Interviewer: The target is a putative nickel-responsive regulator from bacteria.

Its sequence: MDKVIRFGVSIEEKLLKKFDSLIKEKNYLNRSEAIRDLIREKLVREEWDSEDREVAGVITIVYDHHKRELVQNLISIQHNFYKIIIASQHIHFDHNNCMEMIAVRGNIKELKNLESRLKSEKGVKHTVFSKSTLGESI

The starting minibinder: SRVLERQKRFVDETLELPEPENGPYWAKAFQNLLEVADRTGDLALMQATLNGARDIREMVKEANQ

The predicted pose of the binder on its target:
């Protein structure tokens, strides 16, 4: 149930005059309509900025390839995250261990979730998460 | 391309690999990712791959201590 709530604001006169001009230009009926649209637009933009920010990374794990259940679990985890995985390569690291190199792209939360899921598997000896810094301001 | 070849050399030197034809398969995996990044114009993936070579070198050094 959507209740209508009234509240008051204090605004500099010059700023309000500019806002009224914009309201007229955009064919809003009144300030309330325009303010509601601004609030919706800001909330959507904040959500999109958080969700649309893509990063790239490489997650590298080293594990004992003789543990069949571990290998099956690692495959299952990667299948669940298929949308953020660009490529995955299995390689023999040494006599007892495989290295899996997983190139990923997506939002930072999902990349960290994949890393955490892989790292927490019993038998994974090393986990390295190498991130791009191109998407960050420097 | 010359840029891709320079990036591949950076990976080899960072991992302290022998001759490319005799190098370990895991070093080749980094080069494959560089080729994907180059082919798709994905600069973020390229940087992540180069950082990955450095990070793996550090991991291998610590594991051998």

Designer: All the structures and binding effects we discuss are computed predictions, with no experimental measurement behind them.

Interviewer: The first variant is A48F, in the binder's third helix. What happens?

Designer: It is predicted to bind much more weakly. A48 lies against the target's G57 and S132, and with phenylalanine there is no reliable bound model. A methyl group so close to the target's backbone probably leaves no room for a ring.

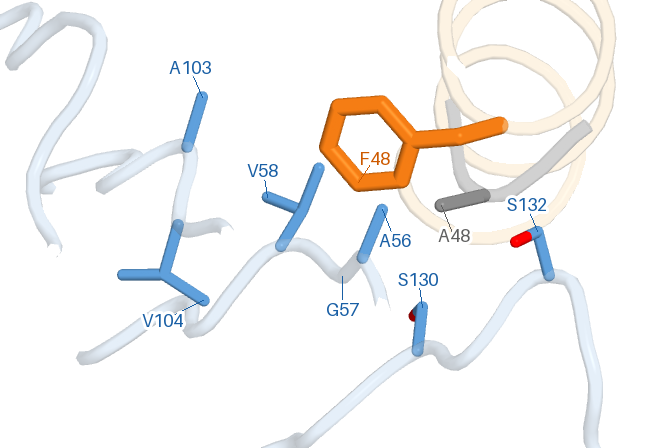
A48F near target G57, V58 and S132, with the old side chain gray, the new one orange and target residues blue. In every panel, a dashed line is a polar contact in that particular model; the text follows the consensus of the predictions, so the two can differ.

Interviewer: What about D55E with I56V, further along that helix?

Designer: The pair is predicted to be neutral, so the parent sequence stays. Glutamate preserves aspartate's hydrogen bond to target S130 and its contact with V128. The smaller valine still touches target T60 but trades V128 for M99. Elsewhere, binder W26 loses target F93.

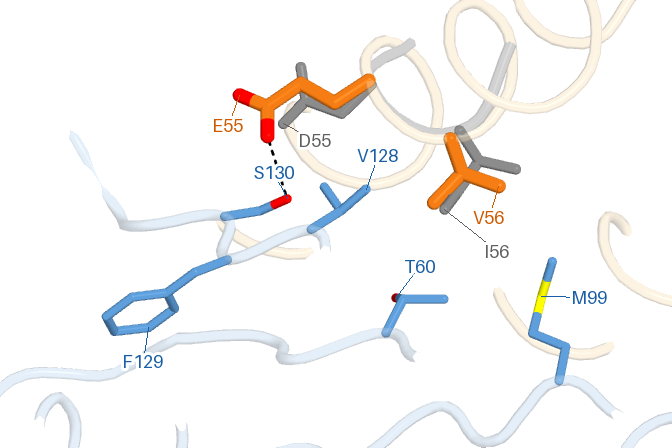
D55E and I56V beside target T60, M99, V128 and S130.

Interviewer: And A29I, in the second helix?

Designer: The modelled interaction gets weaker. A29 rests on target I91 and M101 while its backbone hydrogen-bonds to Q89. The variant's placement is uncertain, but a branched side chain may be too bulky for this close approach.

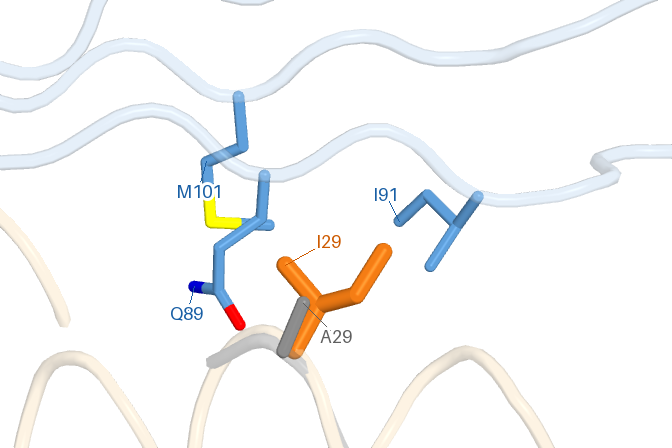
A29I overlaid on the parent's pose, with target Q89, I91 and M101.

Interviewer: How do D55S and V60L fare together in the third helix?

Designer: They are predicted to diminish binding, and no dependable pose emerges. Serine may be too short to reach target S130 as D55 does, or leucine may fit against target F93 less well than V60. I can't separate the two effects.

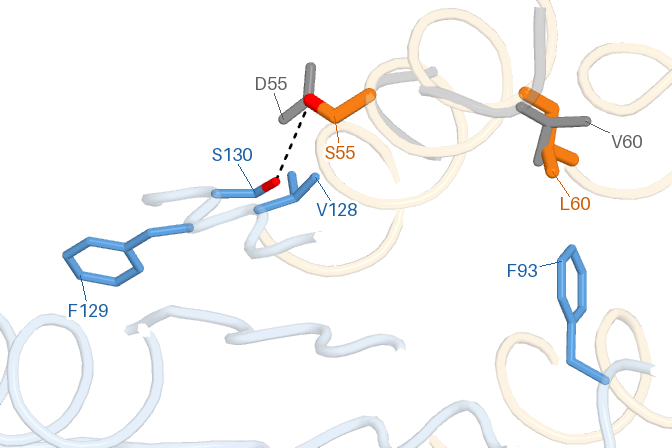
D55S and V60L with target F93, V128 and S130.

Interviewer: Suppose that helix carries Q47L and D55Q instead.

Designer: That variant is predicted to bind more weakly. In the parent sequence, Q47 touches T133 in a target loop, and D55 bonds to target S130. Losing either the polar amide at 47 or the charge at 55 could matter, though the new contacts are too uncertain to tell.

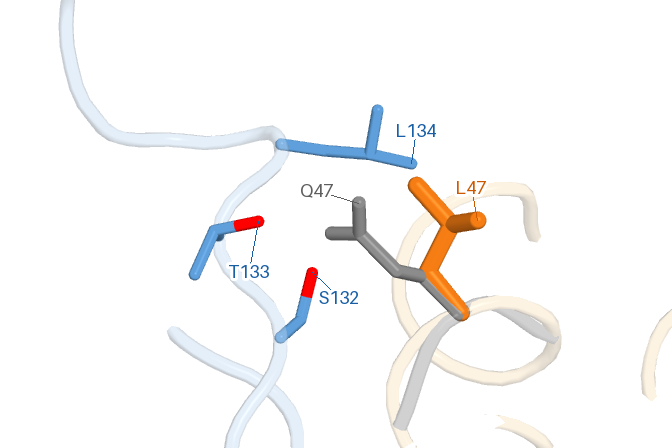
Q47L overlaid on the parent's pose, near target S132, T133 and L134.

Interviewer: What about D42W, in the loop before the third helix, with M59H, near that helix's end?

Designer: This is predicted to be strongly deleterious, with no convincing bound arrangement. D42 forms a salt bridge with target R105, which tryptophan cannot supply. M59 lies across target V62, H126 and V128, a largely nonpolar patch that may suit histidine poorly.

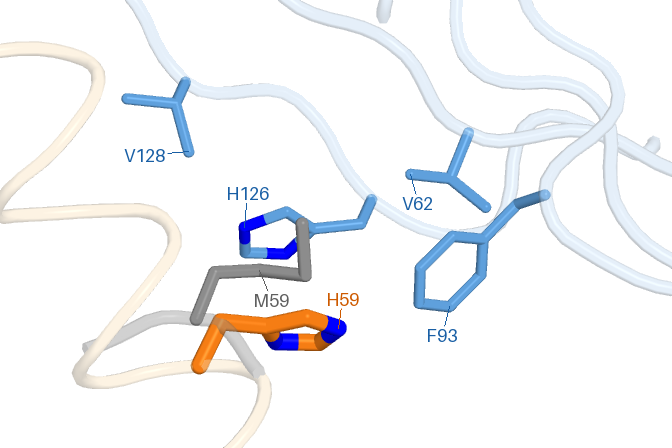
M59H among target V62, F93, H126 and V128.

Interviewer: And A48F combined with M59Y?

Designer: The modelled interaction gets far weaker, and the binder cannot be placed reliably. Rings replace both the methyl group beside target G57 and the flexible chain on target V128. A48F alone already carries a large penalty, so this says little about tyrosine.

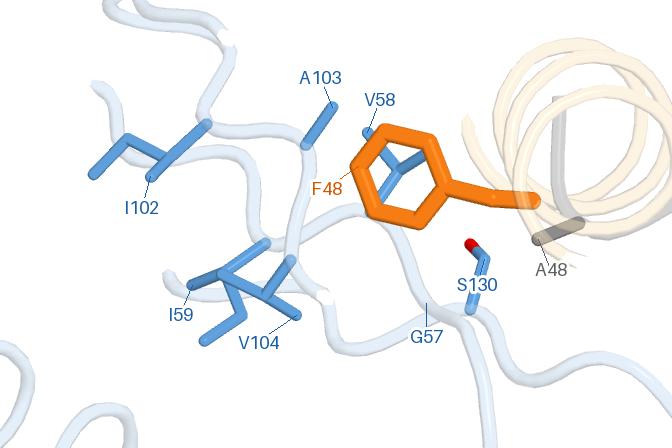
A48F overlaid on the parent's pose, with target G57, V58 and A103.

Interviewer: What does E21Y do, in the loop before the second helix?

Designer: It is predicted to boost binding, and it joins the parent sequence. Neither side chain contacts the target steadily, so the effect seems indirect. Binder Y25 gains target F93 and binder W26 gains T60 and V62, while binder D55 slips off V128. Swapping a charge for a ring may shift how the neighbouring helix sits.

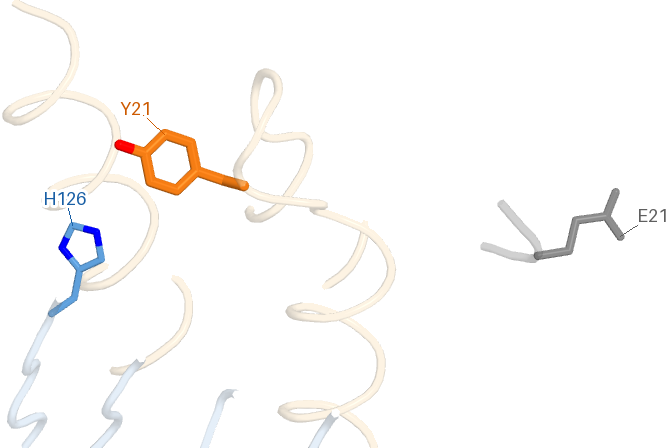
E21Y with target H126, the earlier binder overlaid on the new pose.

Interviewer: On that parent, what follows from Y25G, in the second helix, plus M59L?

Designer: Together they are predicted to be deleterious. Y25 packs against target H92 and F93, whereas glycine only grazes I91. Leucine keeps methionine's contact with target H126 but loses V128. Binder P20 and Y21 move onto F93, yet binder W26 loses T60 and V62, and binder A29 loses its bond to Q89. Either substitution could be responsible.

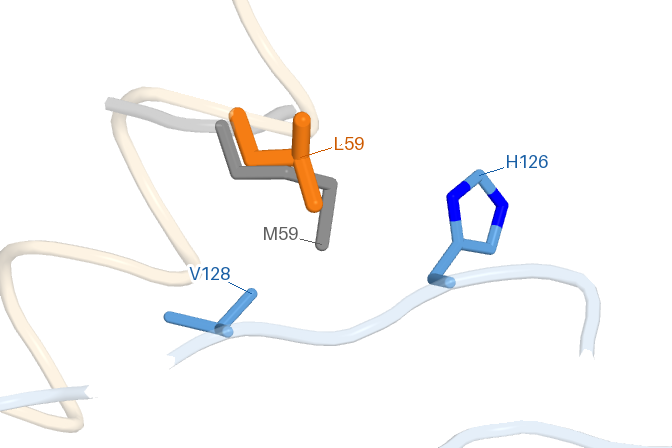
M59L beside target H126 and V128.

Interviewer: What about M59H by itself?

Designer: It is predicted to bind far more weakly, without a trustworthy pose. Methionine's flexible, nonpolar chain can drape over target H126 and V128, and I infer that a rigid, more polar ring cannot take its place.

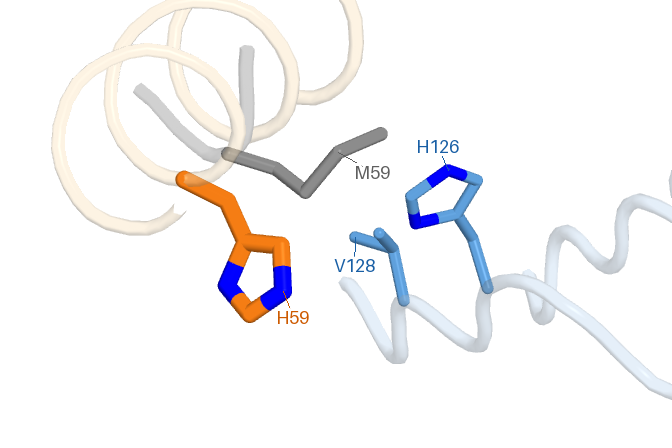
M59H overlaid on the parent's pose, with target H126 and V128.

Interviewer: And M59Q with F30L, in the second helix?

Designer: They are predicted to diminish binding sharply, leaving the bound geometry unclear. Glutamine is about as long as methionine but would bring an amide to target V128. Leucine also removes the ring that F30 sets against target M101, so polarity at 59 is only one possible cause.

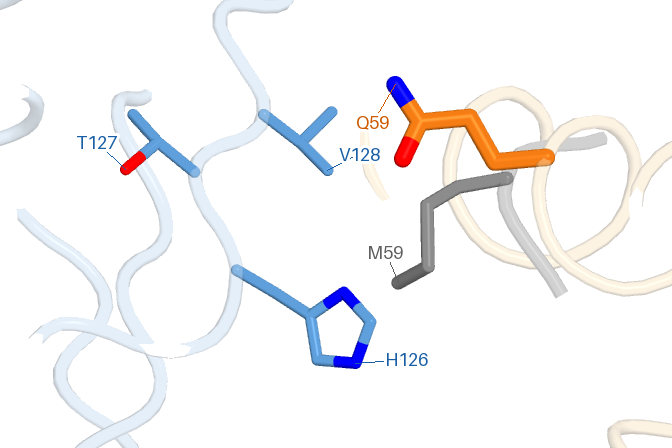
M59Q near target H126, T127 and V128.

Interviewer: How does D55E behave alone?

Designer: The modelled interaction gets weaker. Glutamate retains the hydrogen bond to target S130 and adds packing against it and V128. However, binder Y25 gives up target F93 as Y21 gains it, and binder W26 loses T60 and V62. The extra methylene may nudge the binder out of position.

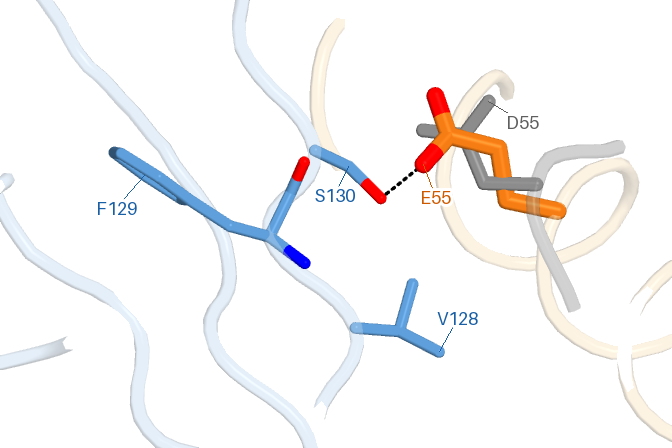
D55E beside target V128, F129 and S130.

Interviewer: What about Y25W?

Designer: Predicted binding is about the same, and the parent sequence keeps tyrosine. Tryptophan sits on target I91 instead of H92 and F93. Binder P20 and Y21 pick up F93, and Y21 also reaches M99. That may offset binder W26 losing T60 and V62, and binder A29 losing its bond to Q89.

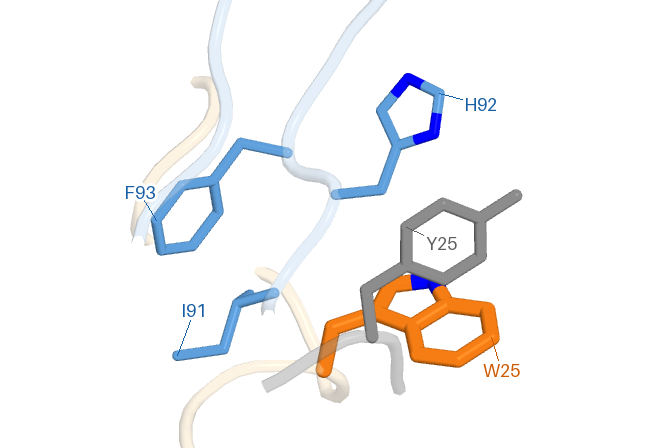
Y25W with target I91, H92 and F93.

Interviewer: And G52Y, midway along the third helix?

Designer: It is predicted to bind more weakly. Glycine just brushes target S130, while tyrosine packs against V58, T60, M101 and S130 and hydrogen-bonds to T60. But binder W26 loses T60 and V62, and binder Y25 loses F93. The new ring seems to compete for occupied surface, so added local contacts need not help overall.

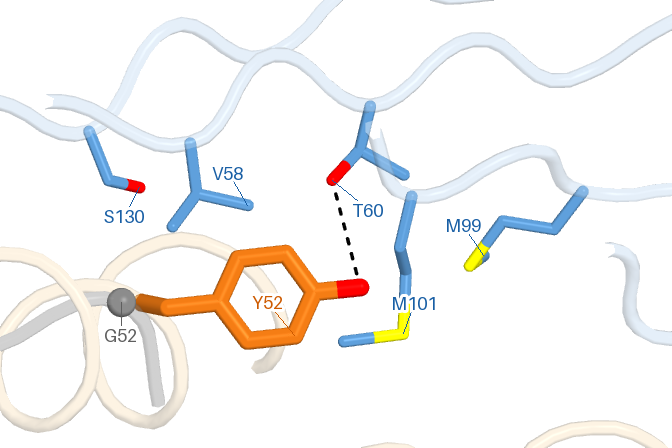
G52Y among target V58, T60, M99, M101 and S130.

Interviewer: What does T40R do, at the end of the second helix?

Designer: This variant is predicted to bind more tightly and becomes the parent sequence. Threonine has no lasting target contact, whereas arginine reaches I86, and binder L45 gains target A103. No new salt bridge appears, so the benefit may come from arginine's long hydrocarbon stem covering a nonpolar residue.

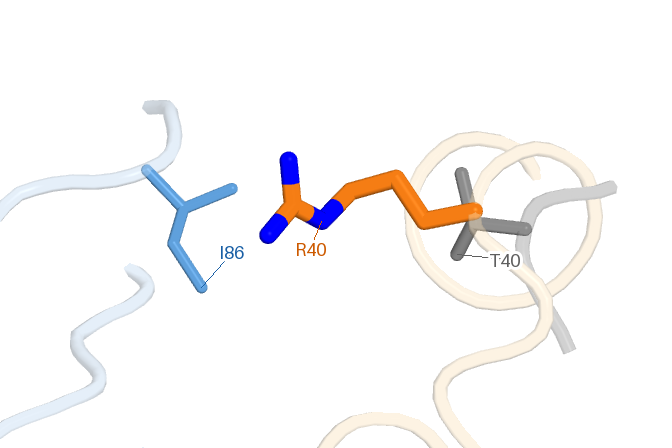
T40R with target I86, the earlier binder overlaid on the new pose.

Interviewer: With R40 in place, what does D55E do?

Designer: Here it is predicted to be strongly deleterious. Both acids touch target V128 and bond to S130, and glutamate also packs against S130, but binder M59 loses V128. The longer acid may again disturb other contacts, although that hardly explains the size of the drop.

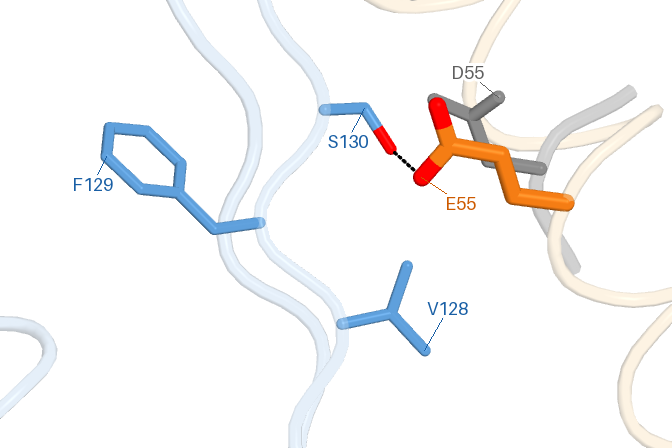
D55E near target V128, F129 and S130.

Interviewer: And D42W on its own?

Designer: The modelled interaction gets much weaker, and no reliable complex emerges. Losing the salt bridge to target R105 is the likely cause, though a bulky indole could also disturb the binder's loop.

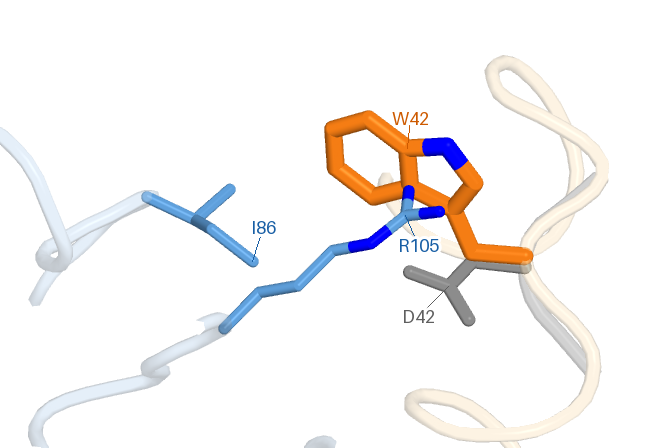
D42W beside target I86 and R105.

Interviewer: How about A29L?

Designer: It is predicted to diminish binding greatly. In this parent, alanine touches target M101, while leucine adds packing against Q89 and I91 and a backbone hydrogen bond to Q89. Those contacts don't explain the loss, but together with A29I the result suggests that extra bulk keeps the helix from settling.

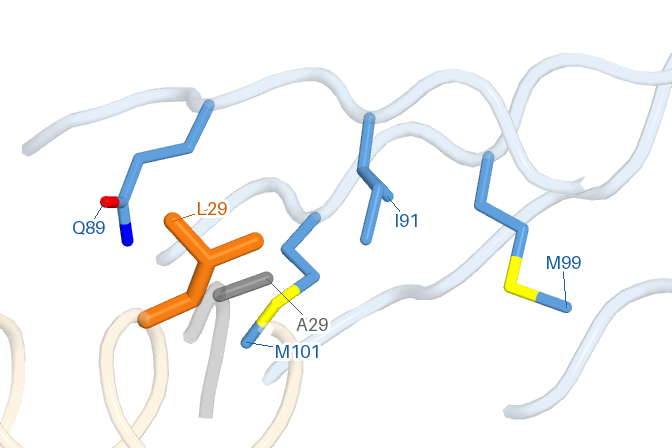
A29L among target Q89, I91, M99 and M101.

Interviewer: What happens when Y25G is paired with I56V?

Designer: The variant is predicted to bind much more tightly, and both substitutions are kept. Glycine gives up tyrosine's packing against target I91 and F93, only skimming I91, while valine keeps T60 and trades V128 for M99. Binder W26 gains a hydrogen bond to the backbone of target H92, binder L33 reaches A87, and binder M59 reaches F93. Smaller side chains may let both helices settle closer. Neither substitution earns the credit alone, since each also appears in an earlier pair with no predicted gain.

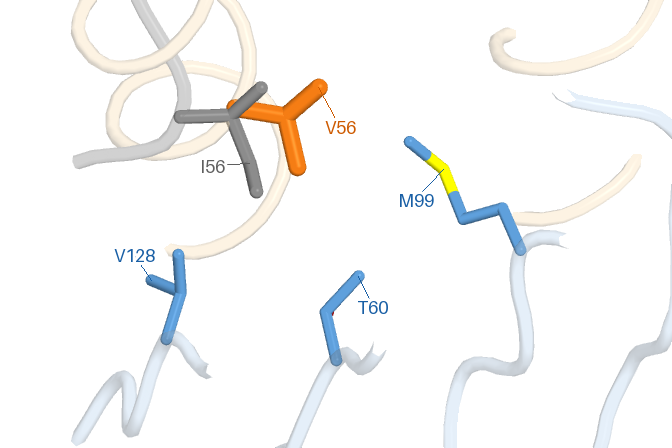
I56V beside target T60, M99 and V128.

Interviewer: Which design comes out best overall?

Designer: That last variant, carrying E21Y, Y25G, T40R and I56V. It is predicted to bind far more tightly than the start, with a confidently modelled interface.

Its sequence: SRVLERQKRFVDETLELPEPYNGPGWAKAFQNLLEVADRRGDLALMQATLNGARDVREMVKEANQ

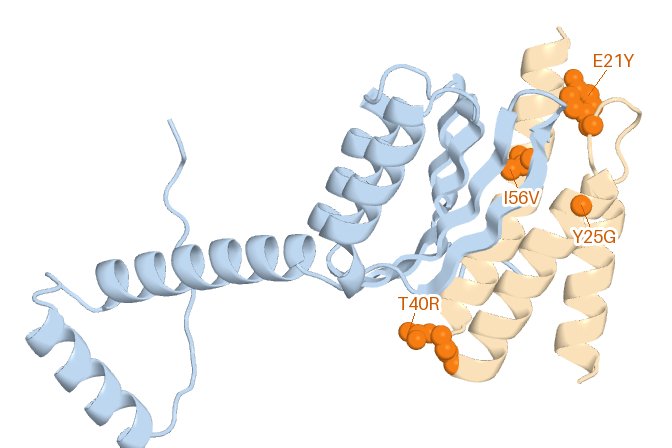
The final complex, with the target pale blue, the binder pale orange and side chains that differ from the start as orange spheres.

Interviewer: So what does this target want from a binder?

Designer: The predictions favor two helices laying nonpolar side chains across the target's strands. Binder W26 covers target I91, F93 and M99, binder F30 and L33 meet M101, and binder V56 sits on T60 and M99. Flexible methionine is preferred at 59, against target F93, H126 and V128. Binder L45 and the long R40 cover target I86.

Polar groups complete the interface. The predictions favor aspartate at 42 for target R105, and aspartate over glutamate at 55 for target S130. Binder N22, N32 and N51 hydrogen-bond to target H92, Q89 and the K131 backbone, respectively. Tyrosine is favored at 21, apparently indirectly, and glycine at 25 when paired with valine at 56.

The models also favor keeping binder positions 29, 48 and 52 small. They argue against bulk there, even when it adds contacts, and against histidine at 59 or tryptophan at 42.